# Mutations in a minibinder against a type-4 uracil-DNA glycosylase

The target was a bacterial type-4 uracil-DNA glycosylase.

Target sequence: MSLEQLAKDMQNCTRCGLSEGRNKLVFGVGNPKAKLMLIGEGPGKDEDEQGVPFVGRAGQLLDRILAAIDLTREDVYIANIVKCRPPNNRVPNRVEAKACLPYLYRQIELIQPQIIVLLGNTALQNLIGPDARITKMRGQWLESQSGIKIIATYHPAAVLRDPNRRRPVWEDFQMVQEEYHKLKGNS

Starting binder sequence: SMSLAERKLFIEIVEFYEDLAKQGVFDENDKKDLIEFLKEDVKDDDDQFLKGQVKKFVEELRKGKTNKEIHRIIKKNRKIIQKHFEEVHRAEQ

Modelled complex:
Amino acid sequence: MSLEQLAKDMQNCTRCGLSEGRNKLVFGVGNPKAKLMLIGEGPGKDEDEQGVPFVGRAGQLLDRILAAIDLTREDVYIANIVKCRPPNNRVPNRVEAKACLPYLYRQIELIQPQIIVLLGNTALQNLIGPDARITKMRGQWLESQSGIKIIATYHPAAVLRDPNRRRPVWEDFQMVQEEYHKLKGNS
Amino acid sequence: SMSLAERKLFIEIVEFYEDLAKQGVFDENDKKDLIEFLKEDVKDDDDQFLKGQVKKFVEELRKGKTNKEIHRIIKKNRKIIQKHFEEVHRAEQ
Repeated sequence: MSLEQLAKDMQNCTRCGLSEGRNKLVFGVGNPKAKLMLIGEGPGKDEDEQGVPFVGRAGQLLDRILAAIDLTREDVYIANIVKCRPPNNRVPNRVEAKACLPYLYRQIELIQPQIIVLLGNTALQNLIGPDARITKMRGQWLESQSGIKIIATYHPAAVLRDPNRRRPVWEDFQMVQEEYHKLKGNS
Repeated sequence: SMSLAERKLFIEIVEFYEDLAKQGVFDENDKKDLIEFLKEDVKDDDDQFLKGQVKKFVEELRKGKTNKEIHRIIKKNRKIIQKHFEEVHRAEQ
């Protein structure tokens, strides 16, 4: 099964109640063979209208952060914990996230990224554990059993709201750049 | 002072706000946030040209009223700062 076929198979998904309020399902975007995958919380208004992750203000900031480490959307793969916009952009609840997570695990399996960046508490807690805290765990490399390097950082929306989070996010993305360059040097 | 990497990020953040103004969606919260970013990023920097230019940039932003005015202000100041950062980089090599 290809990443494209998975996207087609889930277009009419009704696994959780978020399907009732969505305009467009936001599957993910980018290089299907990306070495670096970024995982956020879920679609906002702009993402829901366009069917593409991270296209609102937070997404535009993410694009600028990637550009500062010499990457573009075409170099990476971008996805979210949930694929459908929650009402009023609320944080998805555990039932919604658990229902949608199998799609994300299939994306990871099909893309086989070597680096995953978790953007914010929702991504961190759903992929690492419910007791994980972004303020304690950001900026530290973790490793999956399959050897994927994982690092958590603040979500770009949090950076827009609080300038004090900019430098920690930048430090985290410098660590990502260093690790990413090791992969390019070995390609 | 800023590293090469920090200077690149500085320019990218300014360009983020430049694009909002170009799109016509730059609002008063964006102005407040950009001014705060500019002031905090150079607060402890020893680059006197940069600090002086940022002060002028902030003063112009406070007077700007329309997205067209704001876009022109951001674009002008970004180009001045970007040229300065290129000169700083050459001096470090």

All structures were computed, and each effect came from comparing predicted interfaces rather than from measurement.

## Helix 1 opposite target Q60, R167 and W170

The first variant, Q23F in binder helix 1, was predicted to impair binding severely. Q23 had only grazed target Q60, and with phenylalanine the binder could not be placed reliably. A large nonpolar ring may have suited this polar neighbour poorly, but so light a contact did not explain the size of the loss.

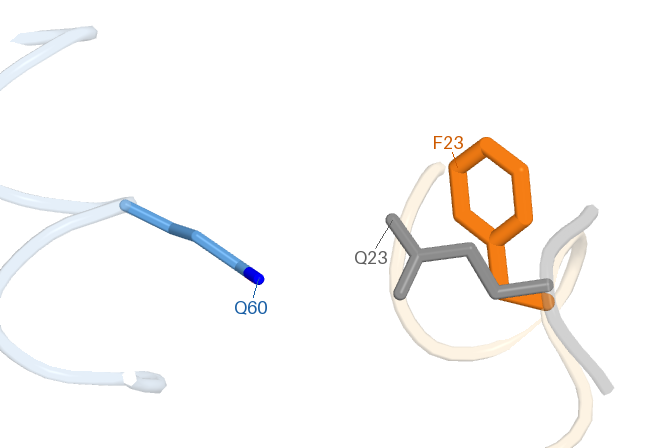
Binder mutation Q23F beside target Q60, with the old side chain in gray, the new one in orange and target residues in blue. Throughout, dashed lines are the polar contacts of just the one model drawn; a bond that most other predictions lack is treated as absent in the text.

With L9N, in the same helix, predicted affinity fell sharply. L9 had rested against target W170, whereas the variant had no dependable binding orientation. A small polar amide was probably a poor substitute for leucine against the aromatic ring.

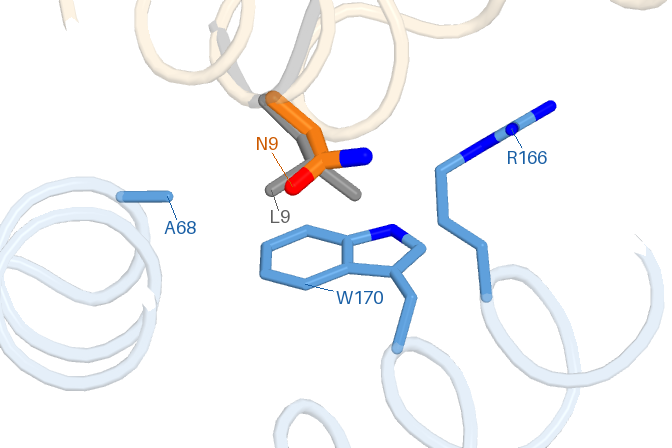
L9N laid onto the pose of the parent sequence, with target A68, R166 and W170.

The charge reversal E6K caused a large drop in predicted affinity. E6, early in helix 1, had formed a salt bridge with target R167, and the lysine variant gave only an uncertain complex. Repulsion between lysine and arginine was a plausible cause.

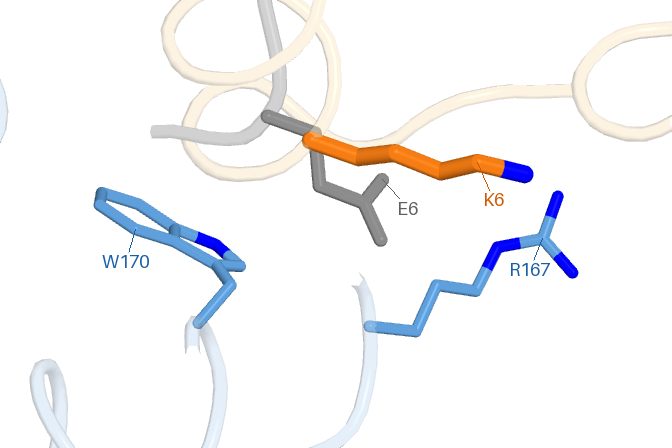
E6K with target R167 and W170.

L9F was predicted to improve binding greatly, and this variant became the parent sequence. F9 kept the contact with target W170 and also reached target R166, while binder E15 gained packing against target R64. Taken with L9N, the result suggested that this site rewarded a broad nonpolar side chain able to cover both the tryptophan and the arginine.

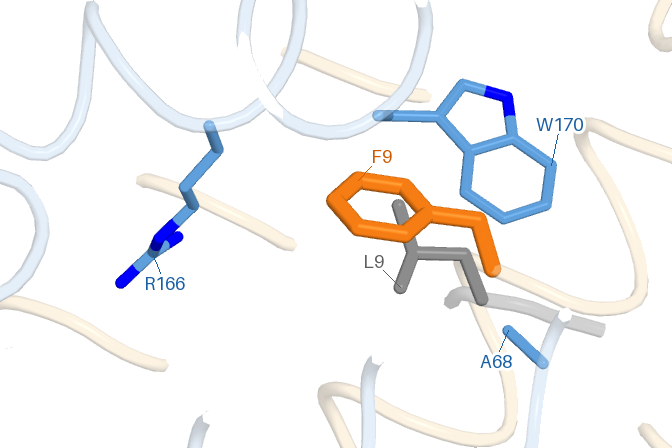
L9F with target A68, R166 and W170.

## Both helices around target L160 to R167

In helix 2, D41E raised predicted affinity substantially and was carried forward with L9F. In the parent sequence, D41 had made only marginal contact with target R167; E41 formed a salt bridge with it. The extra methylene group probably brought the same negative charge within better reach. Binder I13 also came to lie against target R166.

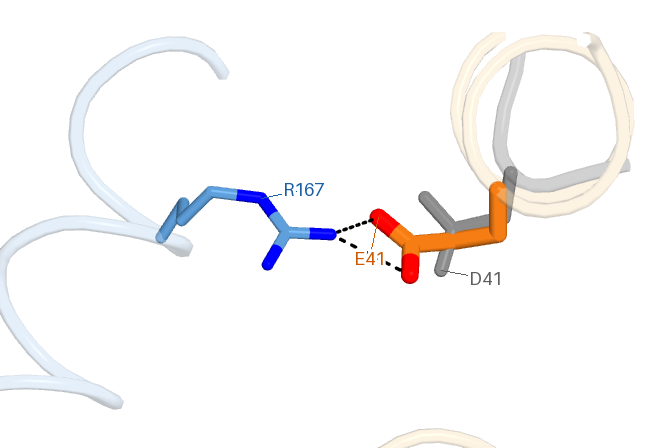
D41E with target R167.

F16W, in helix 1 of the L9F/D41E parent sequence, lowered predicted affinity steeply. F16 had nestled against target Q60, L61 and L160. Tryptophan kept Q60 and L160 but exchanged L61 for target R57, suggesting that the larger ring fitted the leucine patch less well. A new contact between binder A5 and target W170 did not compensate.

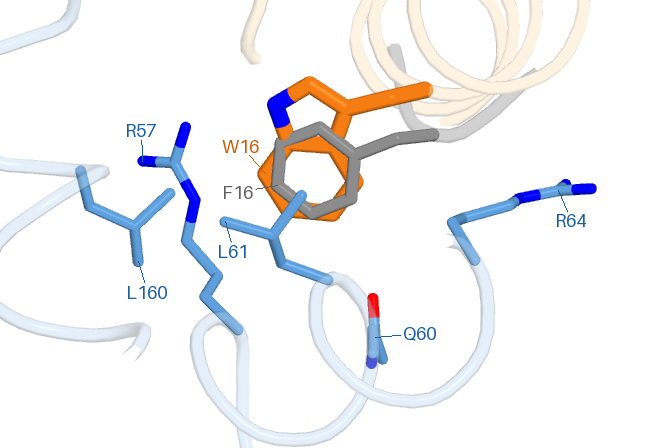
F16W with target R57, Q60, L61, R64 and L160.

The helix 2 mutation D33G was predicted to weaken binding greatly. D33 had leaned on target P163. Glycine instead made a backbone hydrogen bond to target R166, and binder I13 lost its contact with that arginine. The lost packing and glycine's tendency to destabilize helices may both have contributed.

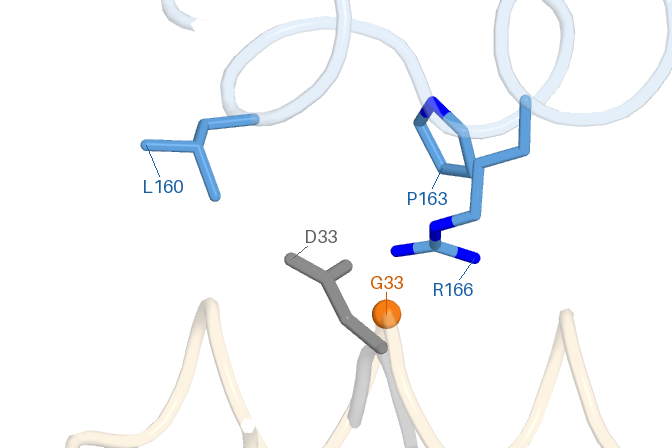
D33G with target L160, P163 and R166.

Predicted affinity was much lower for Y17T, in helix 1. Y17 had merely brushed target R166, threonine made no persistent target contact, and binder E15 lost its packing against target R64. These modest changes did not fully explain the result; the tyrosine may have supported the binder's own fold.

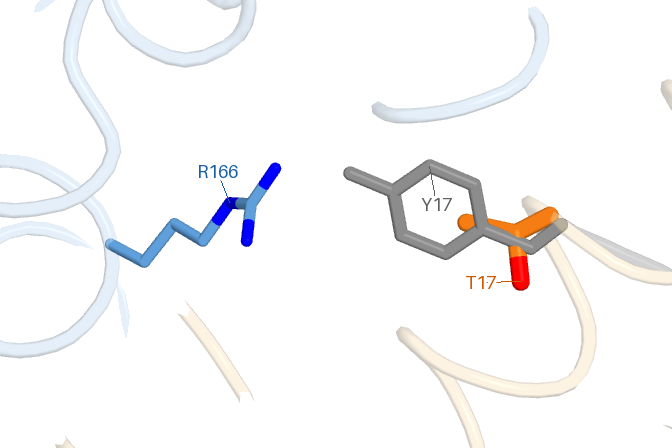
Y17T with target R166.

## Helix 1 along target R64 to D70

K8M brought a steep fall in predicted affinity. K8 had formed a salt bridge with D70 in a target loop, whereas methionine only skimmed target A68. Binder I13 also lost contact with target R166. Since methionine is similar to lysine in size, the missing charge was the likelier cause.

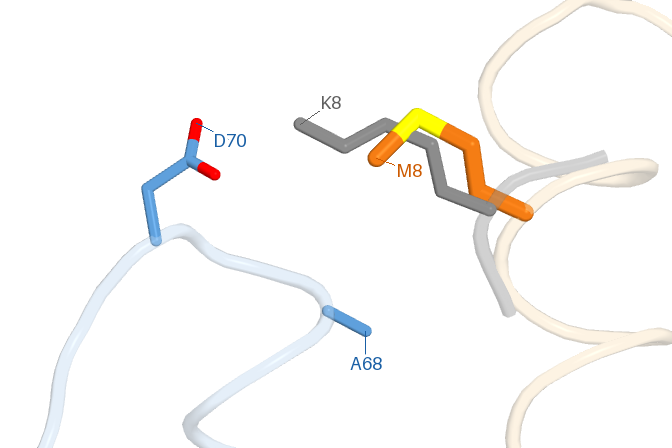
K8M with target A68 and D70.

At the same position, K8Q was predicted to impair binding severely. Glutamine lay against target A68 and hydrogen-bonded to its backbone, but the salt bridge with target D70 was gone. Both neutral replacements thus pointed to the value of a positive charge here.

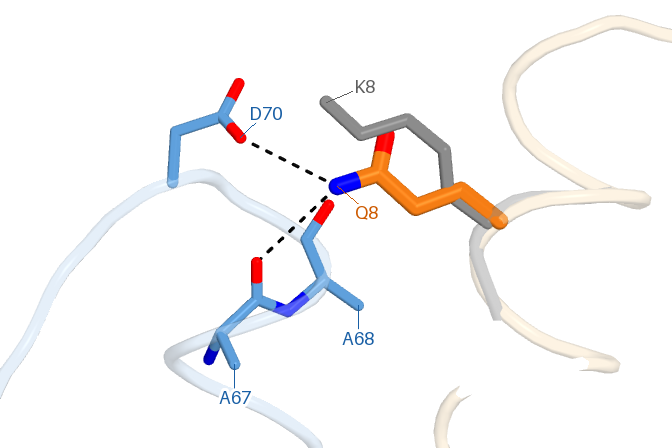
K8Q with target A67, A68 and D70.

For D19W, predicted affinity fell far below that of the parent sequence. D19 had paired with the positive charge of target R64, and the variant could not be positioned with confidence. Loss of the salt bridge, the added bulk or both may have been responsible.

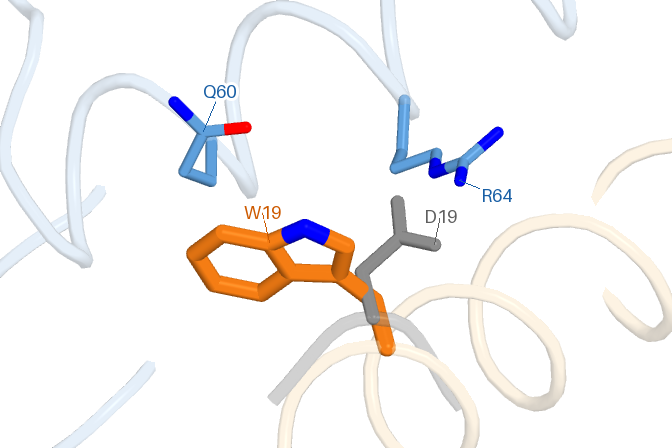
D19W with target Q60 and R64.

Reversing a charge with E12R cut predicted affinity sharply. Both side chains packed against target R64, A67 and A68, but the salt bridge to R64 gave way to two positive charges close together. With the packing partners unchanged, electrostatics was the probable explanation.

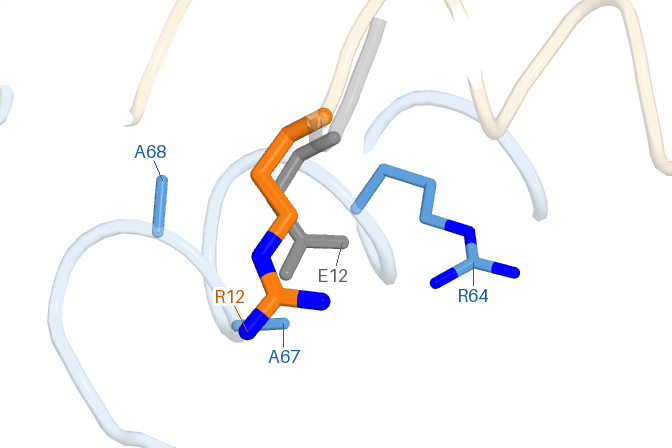
E12R with target R64, A67 and A68.

## Nonpolar side chains beside target R166

The helix 1 mutation I13V was predicted to impair binding greatly. I13 had contacted target R166, and valine touched both R166 and target W170, so the contacts did not account for the loss. The shorter side chain perhaps filled the space less snugly.

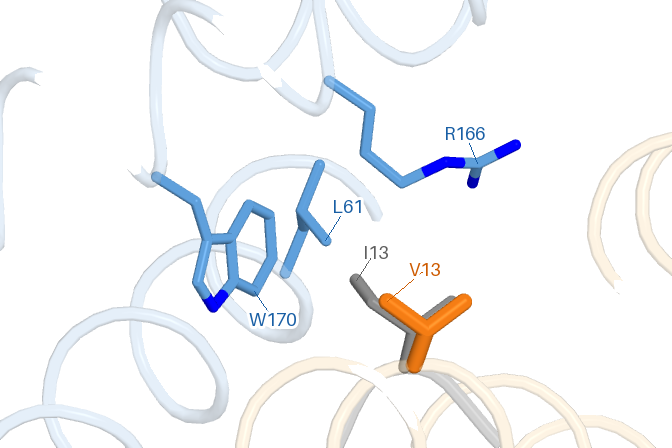
I13V with target L61, R166 and W170.

With F37V, in helix 2, predicted affinity fell, though less steeply. Valine still met target R166, as phenylalanine had, and binder E41 gained a salt bridge to that residue. The aromatic ring presumably offered the arginine a broader surface, which the added charge pair could not replace.

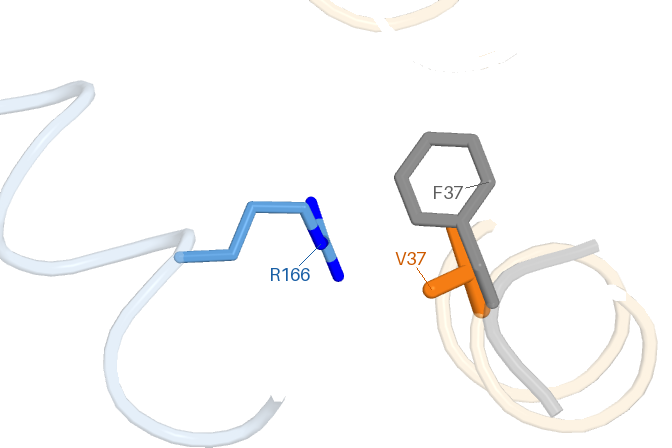
F37V with target R166.

## The two ends of helix 1

Q23Y produced a large decline in predicted affinity. In the L9F/D41E parent sequence, Q23 had hydrogen-bonded to target Q60; with tyrosine, no reliable complex emerged. Together with Q23F, this suggested that the position tolerated an aromatic ring poorly, with or without a hydroxyl group.

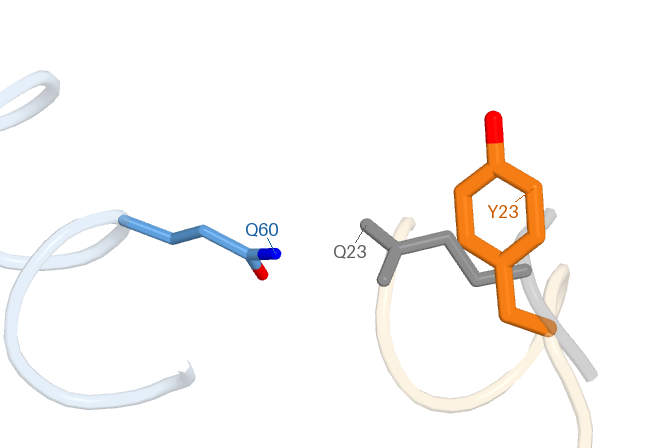
Q23Y with target Q60.

E6N was predicted to improve binding and joined L9F/D41E in the parent sequence. E6 had formed a salt bridge with target R167 and rested against target W170. Asparagine instead hydrogen-bonded to W170, and binder F9 gained packing against target A68. These interactions apparently outweighed the lost salt bridge, so a negative charge was not required here.

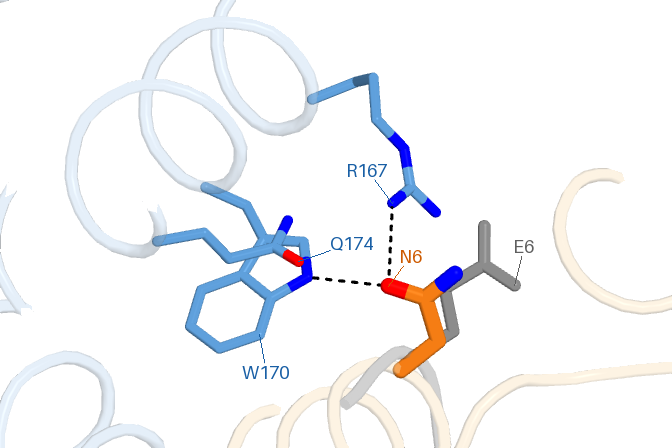
E6N with target R167, W170 and Q174.

When N6R was introduced into this parent sequence, predicted affinity dropped sharply. The hydrogen bond to target W170 disappeared, the new arginine sat close to target R167, and binder F9 lost its contact with target A68. As with E6K, repulsion between positive charges was a likely cause.

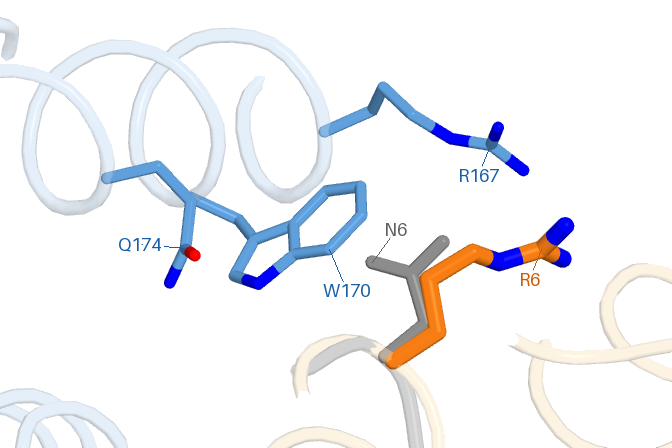
N6R with target R167, W170 and Q174.

## The interface as a whole

The best variant was E6N/L9F/D41E, with a confidently modelled interface and a predicted affinity far above that of the starting binder.

Final binder sequence: SMSLANRKFFIEIVEFYEDLAKQGVFDENDKKDLIEFLKEEVKDDDDQFLKGQVKKFVEELRKGKTNKEIHRIIKKNRKIIQKHFEEVHRAEQ

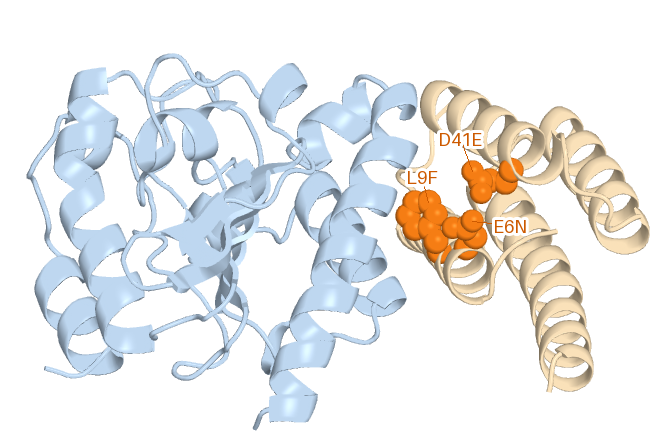
The final complex, with the target in pale blue, the binder in pale orange and the side chains that differ from the start as orange spheres.

The predictions favored a binder with a nonpolar centre flanked by charges complementary to the target's. Phenylalanine was preferred at binder position 9, against target A68, R166 and W170, and at position 16, against target Q60, L61 and L160. Binder I13 and F37 covered target R166, and each fared better than valine.

Around this centre, acidic binder residues met the target's arginines: E12, E15 and D19 paired with R64, D30 with R57, and E41 with R167, although E15 and D30 were never varied. The predictions preferred glutamate to aspartate at binder position 41, and lysine at position 8, opposite target D70. Neutral amides suited the ends of helix 1, where N6 and Q23 hydrogen-bonded to target W170 and Q60, respectively.

The changes to avoid, according to the predictions, were a positive charge at binder position 6 or 12, a neutral residue at 8, a small polar residue at 9, tryptophan at 16 or 19, and an aromatic ring at 23. Trimming binder Y17 to threonine or D33 to glycine was also disfavored, even though both residues made only limited contact with the target.